The target is the bacterial ribonuclease VapC.

Target sequence: MILLDTNVLSALMRDTPDPAVVEWLDNQPAESIWTTSVTVFEIRIGIELLTPSRRRKRLDEIFSQLLDEDLDGRVQSFDLTAALAAGTIAATQQRIGRAVEIRDVQIAGIAASRHATLATRNTRHFDESGVDLVNPWD

Starting nanobody, numbered sequentially along the chain: QLQLVESGGGLVQAGGSMRLSCAASGSIDNKTMGWHRQAPGKQRELVAAIFLEATYYDDSVKGRFTISRDNTKNTVYLQMNSLKVEDTAVYYCARLKMISMGPLYWGQGTQVTVSS

Computed backbone of the complex, before any changes:
């Protein structure tokens, strides 16, 4: 199981999807590719904050198609087991003096609780989380 | 689900040209559309795809075939030039997945026969 974080999923939503991410995805089993409800939430906020326009409508339609058709609805929820894992990660990072970003910790909690690899452009946000990481751009 | 109706197929001599049309029952705006073909005894294969301004072509047709769309008419076109006997197939208009370009659904197809 591989979880796409927000920056990876957003790169697929461009007018021309990012070639590095597309090539990386072609080398993965399609059924192994998921995202998280936290990423869905972040992208939804970004779309809702746009002024009503053809661009906003296009992004909304592309996002729906990507979730429903390319991912076949494969979204992992921030559930009880993820929340317990996220709480442990957040507490550990706070004890070692790292800044805690709540949404990053929630995504890491989902990944940890599913024993999943997290695909992200910014692996530094997840350092010290104990989560397996991959950067599709590397 | 859009209904997709292909037209423009028929018999053509090798080296000739043909244009296929695909009329959709609704908006194709922001949708990935394409053409598959199935030659006798072969599996269906992706020929060309279009999403917004981006196009894809199979290597066997690159430089000879051109996919285009008219969003105001909800129509997709396949211009086929320098036709070869190997291009003989049933051609299907399809709605495709955005990233993998895998088929979601397609029309009933139109026969293209290229004679030597």
């Amino acid at each position: 199981m591989i979880l796409l974080d927000t920056n990876v999923l957003s790169a697929l939503m461009r007018d021309t999807p990012d070639p590095a991410v597309v090539e990386w995805l072609d080398n993965q089993p399609a059924e192994s590719i998921w995202t998280t409800s936290v990423t869905v939430f972040e992208i939804r906020i970004g779309i809702e904050l746009l002024t009503p326009s053809r661009r906003r409508k296009r992004l909304d339609e592309i996002f729906s198609q990507l979730l429903d058709e390319d991912l076949d609805g494969r979204v992992q929820s921030f559930d009880l087991t993820a929340a317990l894992a996220a709480g442990t990660i957040a507490a550990t990072q706070q004890r070692i003096g790292r800044a805690v970003e709540i949404r990053d910790v929630q995504i890491a909690g989902i990944a940890a609780s599913r024993h999943a690899t997290l695909a992200t452009r910014n692996t530094r946000h997840f350092d010290e989380s104990g989560v397996d990481l991959v950067n599709p751009w590397d | 689900q859009l209904q997709l109706v292909e037209s423009g197929g028929g018999l053509v001599q090798a080296g000739g040209s043909m244009r296929l049309s695909c009329a959709a029952s609704g908006s194709i705006d922001n949708k990935t559309m394409g053409w598959h073909r199935q030659a006798p005894g072969k599996q269906r294969e992706l020929v060309a795809a279009i999403f917004l301004e981006a196009t894809y072509y199979d290597d066997s047709v690159k430089g000879r075939f051109t996919i285009s769309r008219d969003n105001t008419k909800n129509t997709v076109y396949l211009q086929m030039n320098s036709l070869k006997v190997e291009d003989t197939a049933v051609y299907y208009c399809a709605r495709l997945k955005m990233i993998s370009m895998g088929p979601l659904y397609w029309g009933q197809g139109t026969q293209v026969t290229v004679s030597s």

Every structure and binding outcome here is predicted by computation, and none is measured.

Q: How does the nanobody fare with S100R in CDR3?

A: It outperforms the start in silico and becomes the current lead. Ser100 only grazes target Asp70, whereas Arg100 lies against target Asp26 and hydrogen bonds with it, probably thanks to its longer reach. Nearby, binder Ile99 trades target Pro17 for Leu25, and binder Phe51 picks up Pro17.

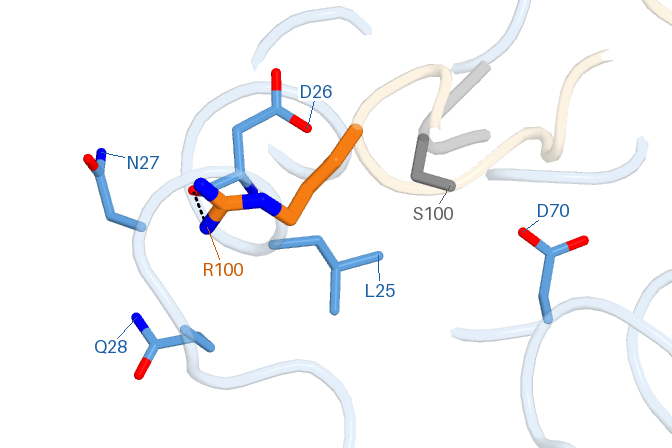
S100R is shown with the old side chain in gray, the new one in orange and target residues, including Asp26 and Asp70, in blue. Dashes in these pictures mark polar contacts in a single prediction; the discussion ignores those that don't recur across predictions.

Q: What happens when R95N and M98K are made together in CDR3?

A: Predicted binding is greatly reduced, and neither is kept. In the current lead, Arg95 hydrogen bonds to target Gln65 and forms a salt bridge with Glu69, while binder Met98 rests on target Leu12, Ile62 and Leu66. The variant cannot be placed reliably, and this round cannot apportion the blame.

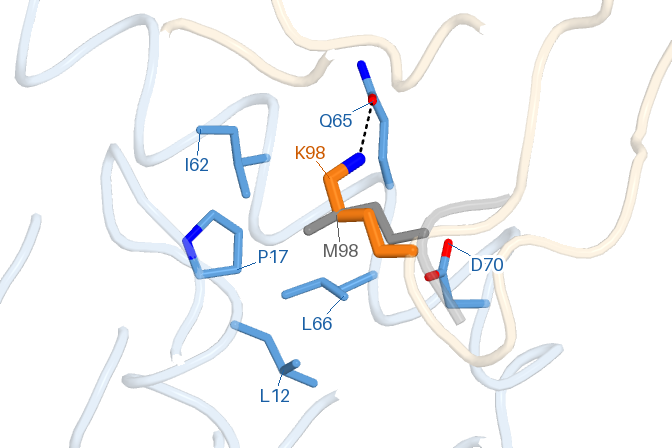
M98K is shown with target Leu12, Ile62, Leu66 and Asp70.

Q: What about M98E alone?

A: It underperforms badly in silico, so Met98 stays. No dependable binding arrangement emerges, but a charged carboxylate is probably costly to bury in the hydrophobic patch that methionine covers.

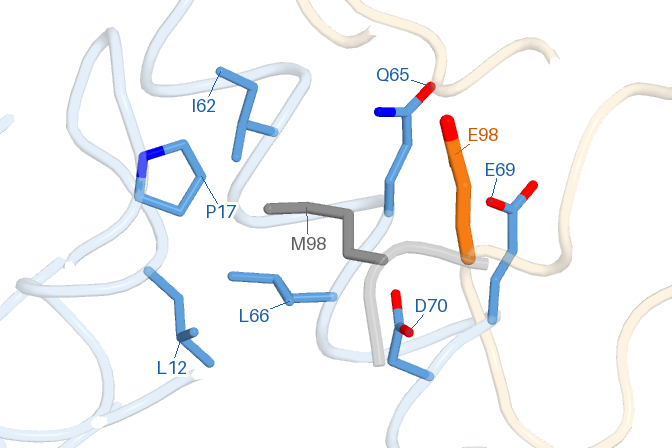
M98E is overlaid on the earlier design's pose, near target Leu12, Ile62 and Leu66.

Q: How does L52E in CDR2 compare with the current lead?

A: Predicted binding is reduced, and Leu52 is retained. Leucine sits against the oppositely charged target residues Asp15 and Arg58. Glu52 forms a salt bridge with Arg58 but brings its negative charge close to Asp15, and that repulsion may outweigh the gain. Binder Arg100 also loses its hydrogen bond to the backbone of target Asp26.

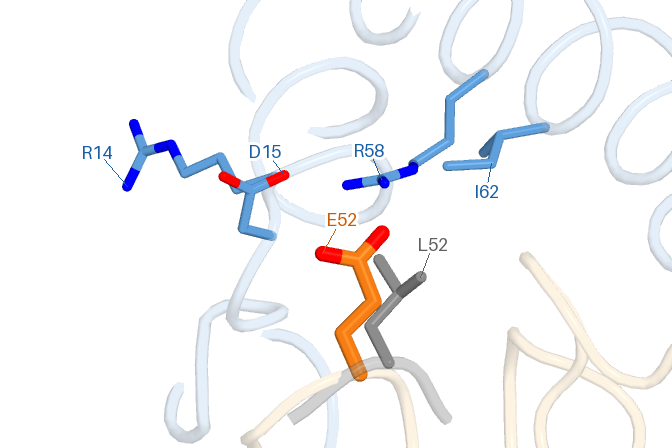
L52E appears with target Arg14, Asp15, Arg58 and Ile62.

Q: What does R100N do in CDR3?

A: It is predicted to diminish binding sharply and is dropped. The complex is too uncertain to assign new contacts. Asparagine can hydrogen bond, but it lacks the length and positive charge that plausibly suit arginine to the surface around target Asp26.

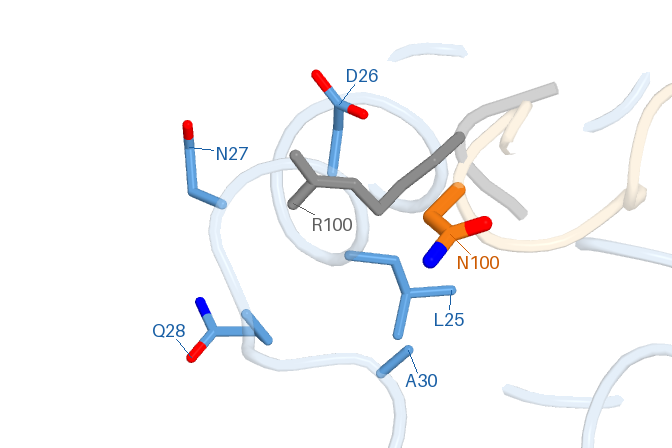
R100N is drawn beside target Leu25, Asp26 and Gln28.

Q: What is the effect of N30G in CDR1?

A: The variant underperforms by a wide margin in silico, so Asn30 remains. Asparagine leans on target Arg58, hydrogen bonds to Glu61 and uses its backbone to bond with Gln65. The glycine variant has no trustworthy placement. Removing the side chain and loosening the loop may both weaken the modelled hold on this target helix.

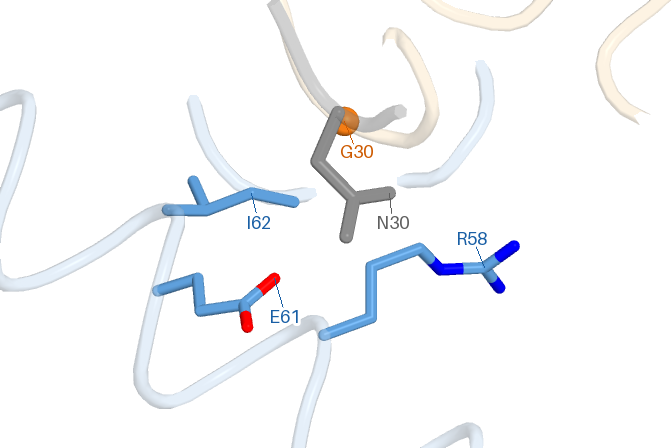
N30G is shown with target Arg58, Glu61 and Ile62.

Q: How does M101R in CDR3 turn out?

A: Predicted binding is greatly improved, making this the current lead. Met101 has no consistent partner, whereas Arg101 forms a salt bridge with target Asp26, apparently putting an idle position to work. Binder Asn30 also gains a hydrogen bond to target Arg58, and binder Arg100 now touches target Gln28.

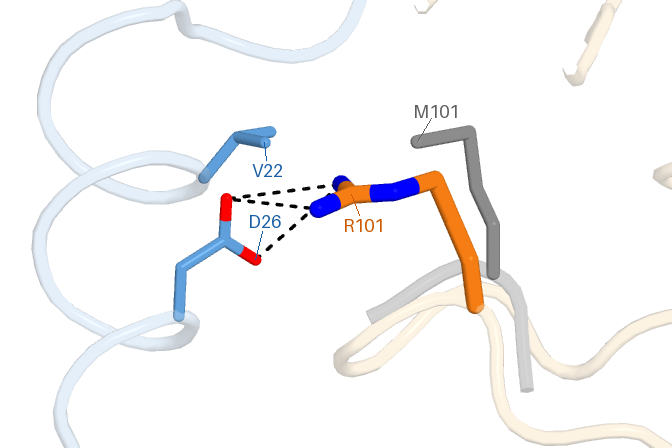
M101R appears with target Val22 and Asp26.

Q: What follows from D29E in CDR1?

A: The substitution is predicted to boost binding and is carried forward. Asp29 makes no lasting contact, but Glu29 forms a salt bridge with target Arg54. The charge is the same, so the extra methylene probably supplies the reach. Elsewhere, binder Glu53 and target Asp15 gain a hydrogen bond between their backbones, while binder Asn30 loses its bond to target Arg58.

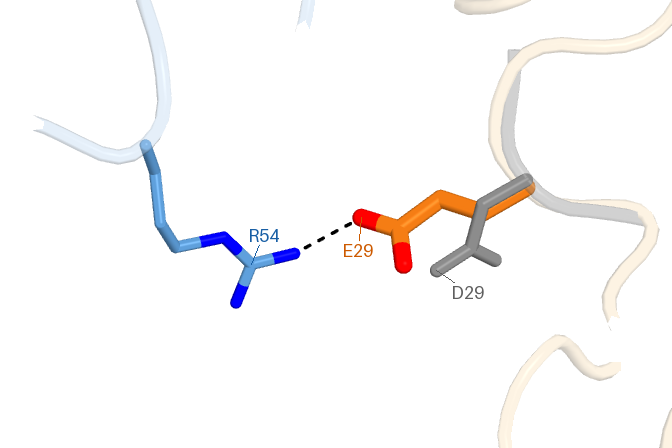
D29E is drawn with target Arg54.

Q: How does the current lead respond to R95L in CDR3?

A: Predicted binding is much reduced, and Arg95 stays. Leucine's hydrocarbon side chain can reproduce neither the hydrogen bond to target Gln65 nor the salt bridge with Glu69. That is the likely cause, although the variant's position on the target is unresolved.

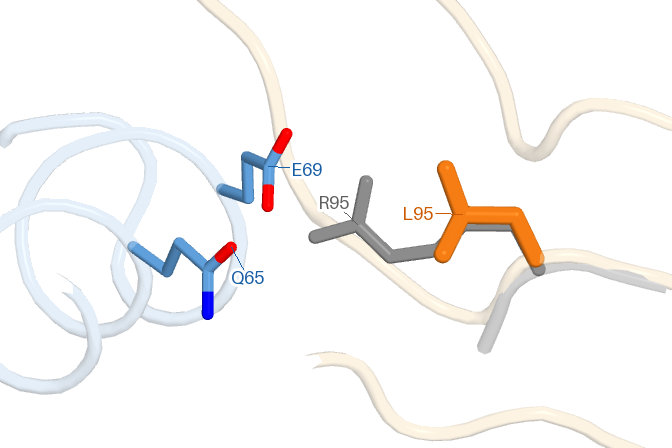
R95L is overlaid on the earlier design's pose, beside target Gln65 and Glu69.

Q: What happens when M98I and R100K are combined in CDR3?

A: The pair outperforms the current lead in silico, and both are kept. Ile98 retains contact with target Leu66 and the backbone hydrogen bond to Asp70, but gives up Leu12 and Ile62. Lys100, like arginine, bonds to the backbone of target Asp26 and Gln28 and touches Ala30.

Around them, binder Leu52, Ala54 and Ile99 gain contacts with target Ile62, Pro17 and Ile33, respectively. The interface may fit more snugly overall, but neither substitution can be credited alone.

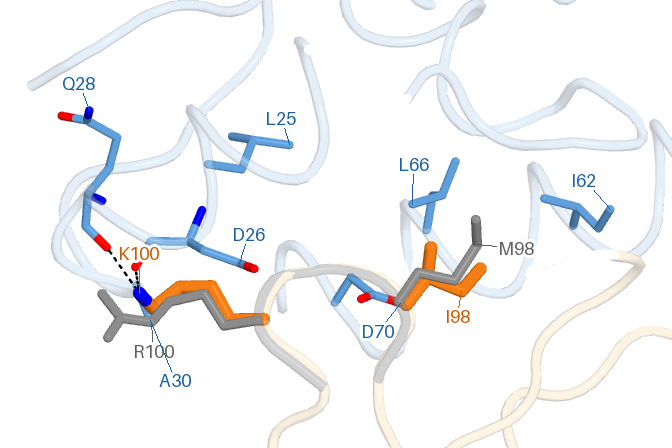
M98I and R100K are shown with target Asp26, Gln28, Ala30, Leu66 and Asp70.

Q: How does R101Y in CDR3 fare?

A: It underperforms heavily in silico and is discarded. The salt bridge with target Asp26 disappears, and Tyr101 finds no stable partner. Binder Ala54 and Ile99 also lose their newly gained contacts. Since neither methionine nor tyrosine engages the target here, positive charge seems to matter more than bulk.

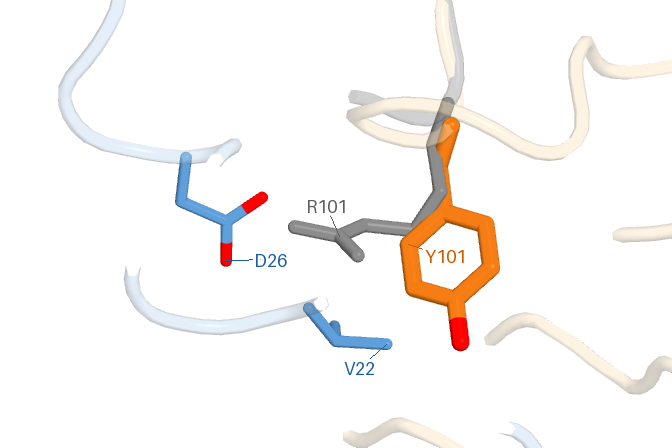
R101Y appears with target Val22 and Asp26.

Q: What results from L52R in CDR2 together with I99L in CDR3?

A: Predicted binding is reduced, so the current lead stands. Arg52 mirrors the glutamate tried earlier, forming a salt bridge with target Asp15 while approaching the like charge of Arg58. Binder Ile99 nestles against target Leu12, Leu25, Ile33 and Leu66; leucine loses these, keeping Asp70 and adding Leu71. Charge repulsion, altered side-chain branching or both could be responsible.

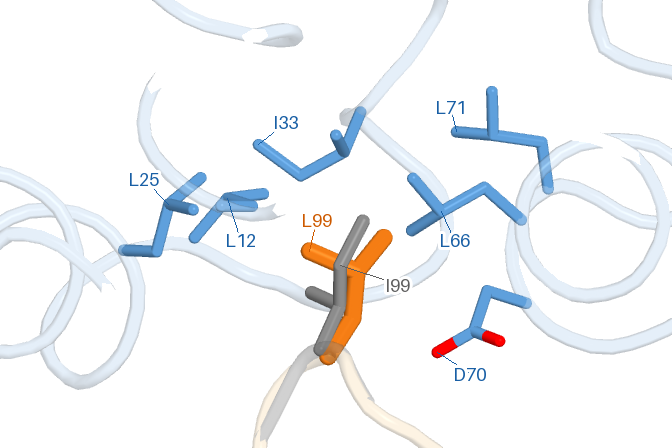
I99L is drawn among target Leu12, Leu25, Ile33, Leu66, Asp70 and Leu71.

Q: What about R95N paired with K100M in CDR3?

A: Together they are predicted to diminish binding severely, and neither is adopted. Asn95 loses hold of target Gln65 and Glu69. Met100 lies along target Leu25, Gln28, Pro29 and Ala30, but lacks lysine's hydrogen bonds to the target backbone. The R95L round suggests that losing arginine could be enough, though methionine's share is unknown.

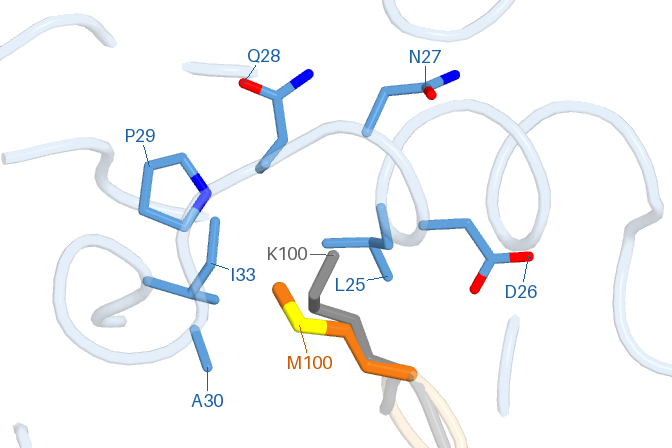
K100M is shown with target Leu25, Gln28, Pro29 and Ala30.

Q: How do E29Q in CDR1 and K100Y in CDR3 perform together?

A: In silico they underperform markedly, and both are set aside. Neutral Gln29 loses the salt bridge and merely brushes target Arg54 and Glu61. Tyr100 still hydrogen bonds to the target backbone, now at Leu25, Gln28 and Ala30, while binder Ile99 slips off target Ile33. Each substitution removes a potentially useful charge, and their effects cannot be separated.

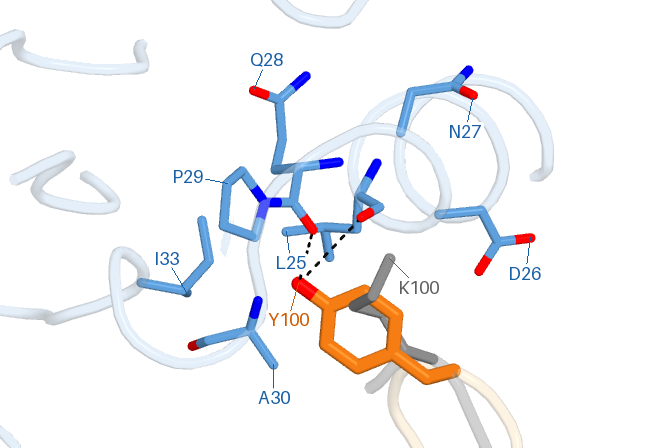
K100Y appears with target Leu25, Asp26, Gln28 and Ala30.

Q: What does K97A do in CDR3?

A: Predicted binding is reduced, and Lys97 is retained. Lysine rests against target Asp70, which alanine scarcely reaches. A long, positive side chain probably suits this acidic spot even without a salt bridge. A new hydrogen bond from binder Lys100 to the backbone of target Leu25 does not appear to compensate.

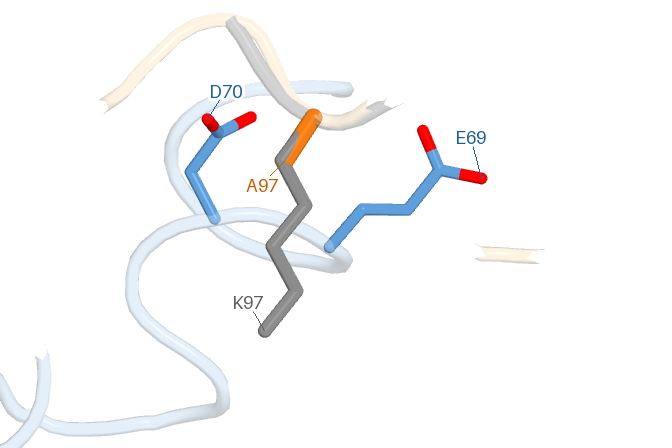
K97A is drawn beside target Glu69 and Asp70.

The best design of the series carries D29E, M98I, S100K and M101R relative to the start. It far outperforms the start in silico, and its interface is predicted with confidence.

Its sequence: QLQLVESGGGLVQAGGSMRLSCAASGSIENKTMGWHRQAPGKQRELVAAIFLEATYYDDSVKGRFTISRDNTKNTVYLQMNSLKVEDTAVYYCARLKIIKRGPLYWGQGTQVTVSS

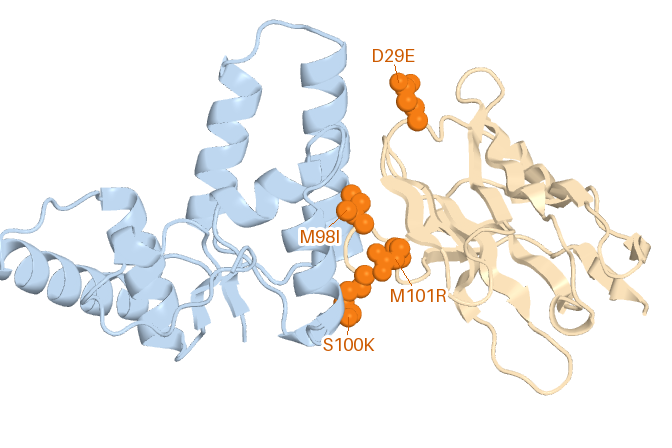
The whole final complex shows the target in pale blue and the binder in pale orange, with side chains that differ from the start as orange spheres.

Against VapC, the predictions favor a CDR3 with a hydrophobic center and positively charged flanks. Binder Ile98 and Ile99 cover the target patch formed by Leu12, Leu25, Ile33 and Leu66, while their backbones bond to Asp70. Around them, binder Arg95 meets target Gln65 and Glu69, Lys97 meets target Asp70, and Arg101 meets target Asp26. Position 100 does best with lysine or arginine, long donors that reach the target backbone.

Outside CDR3, the predictions favor glutamate at binder position 29 to reach target Arg54, asparagine at 30 to bond with target Glu61, and uncharged leucine at 52. They disfavor a charge at 98, glutamate and possibly arginine at 52, glycine at 30, and neutral replacements for the basic residues flanking the hydrophobic center.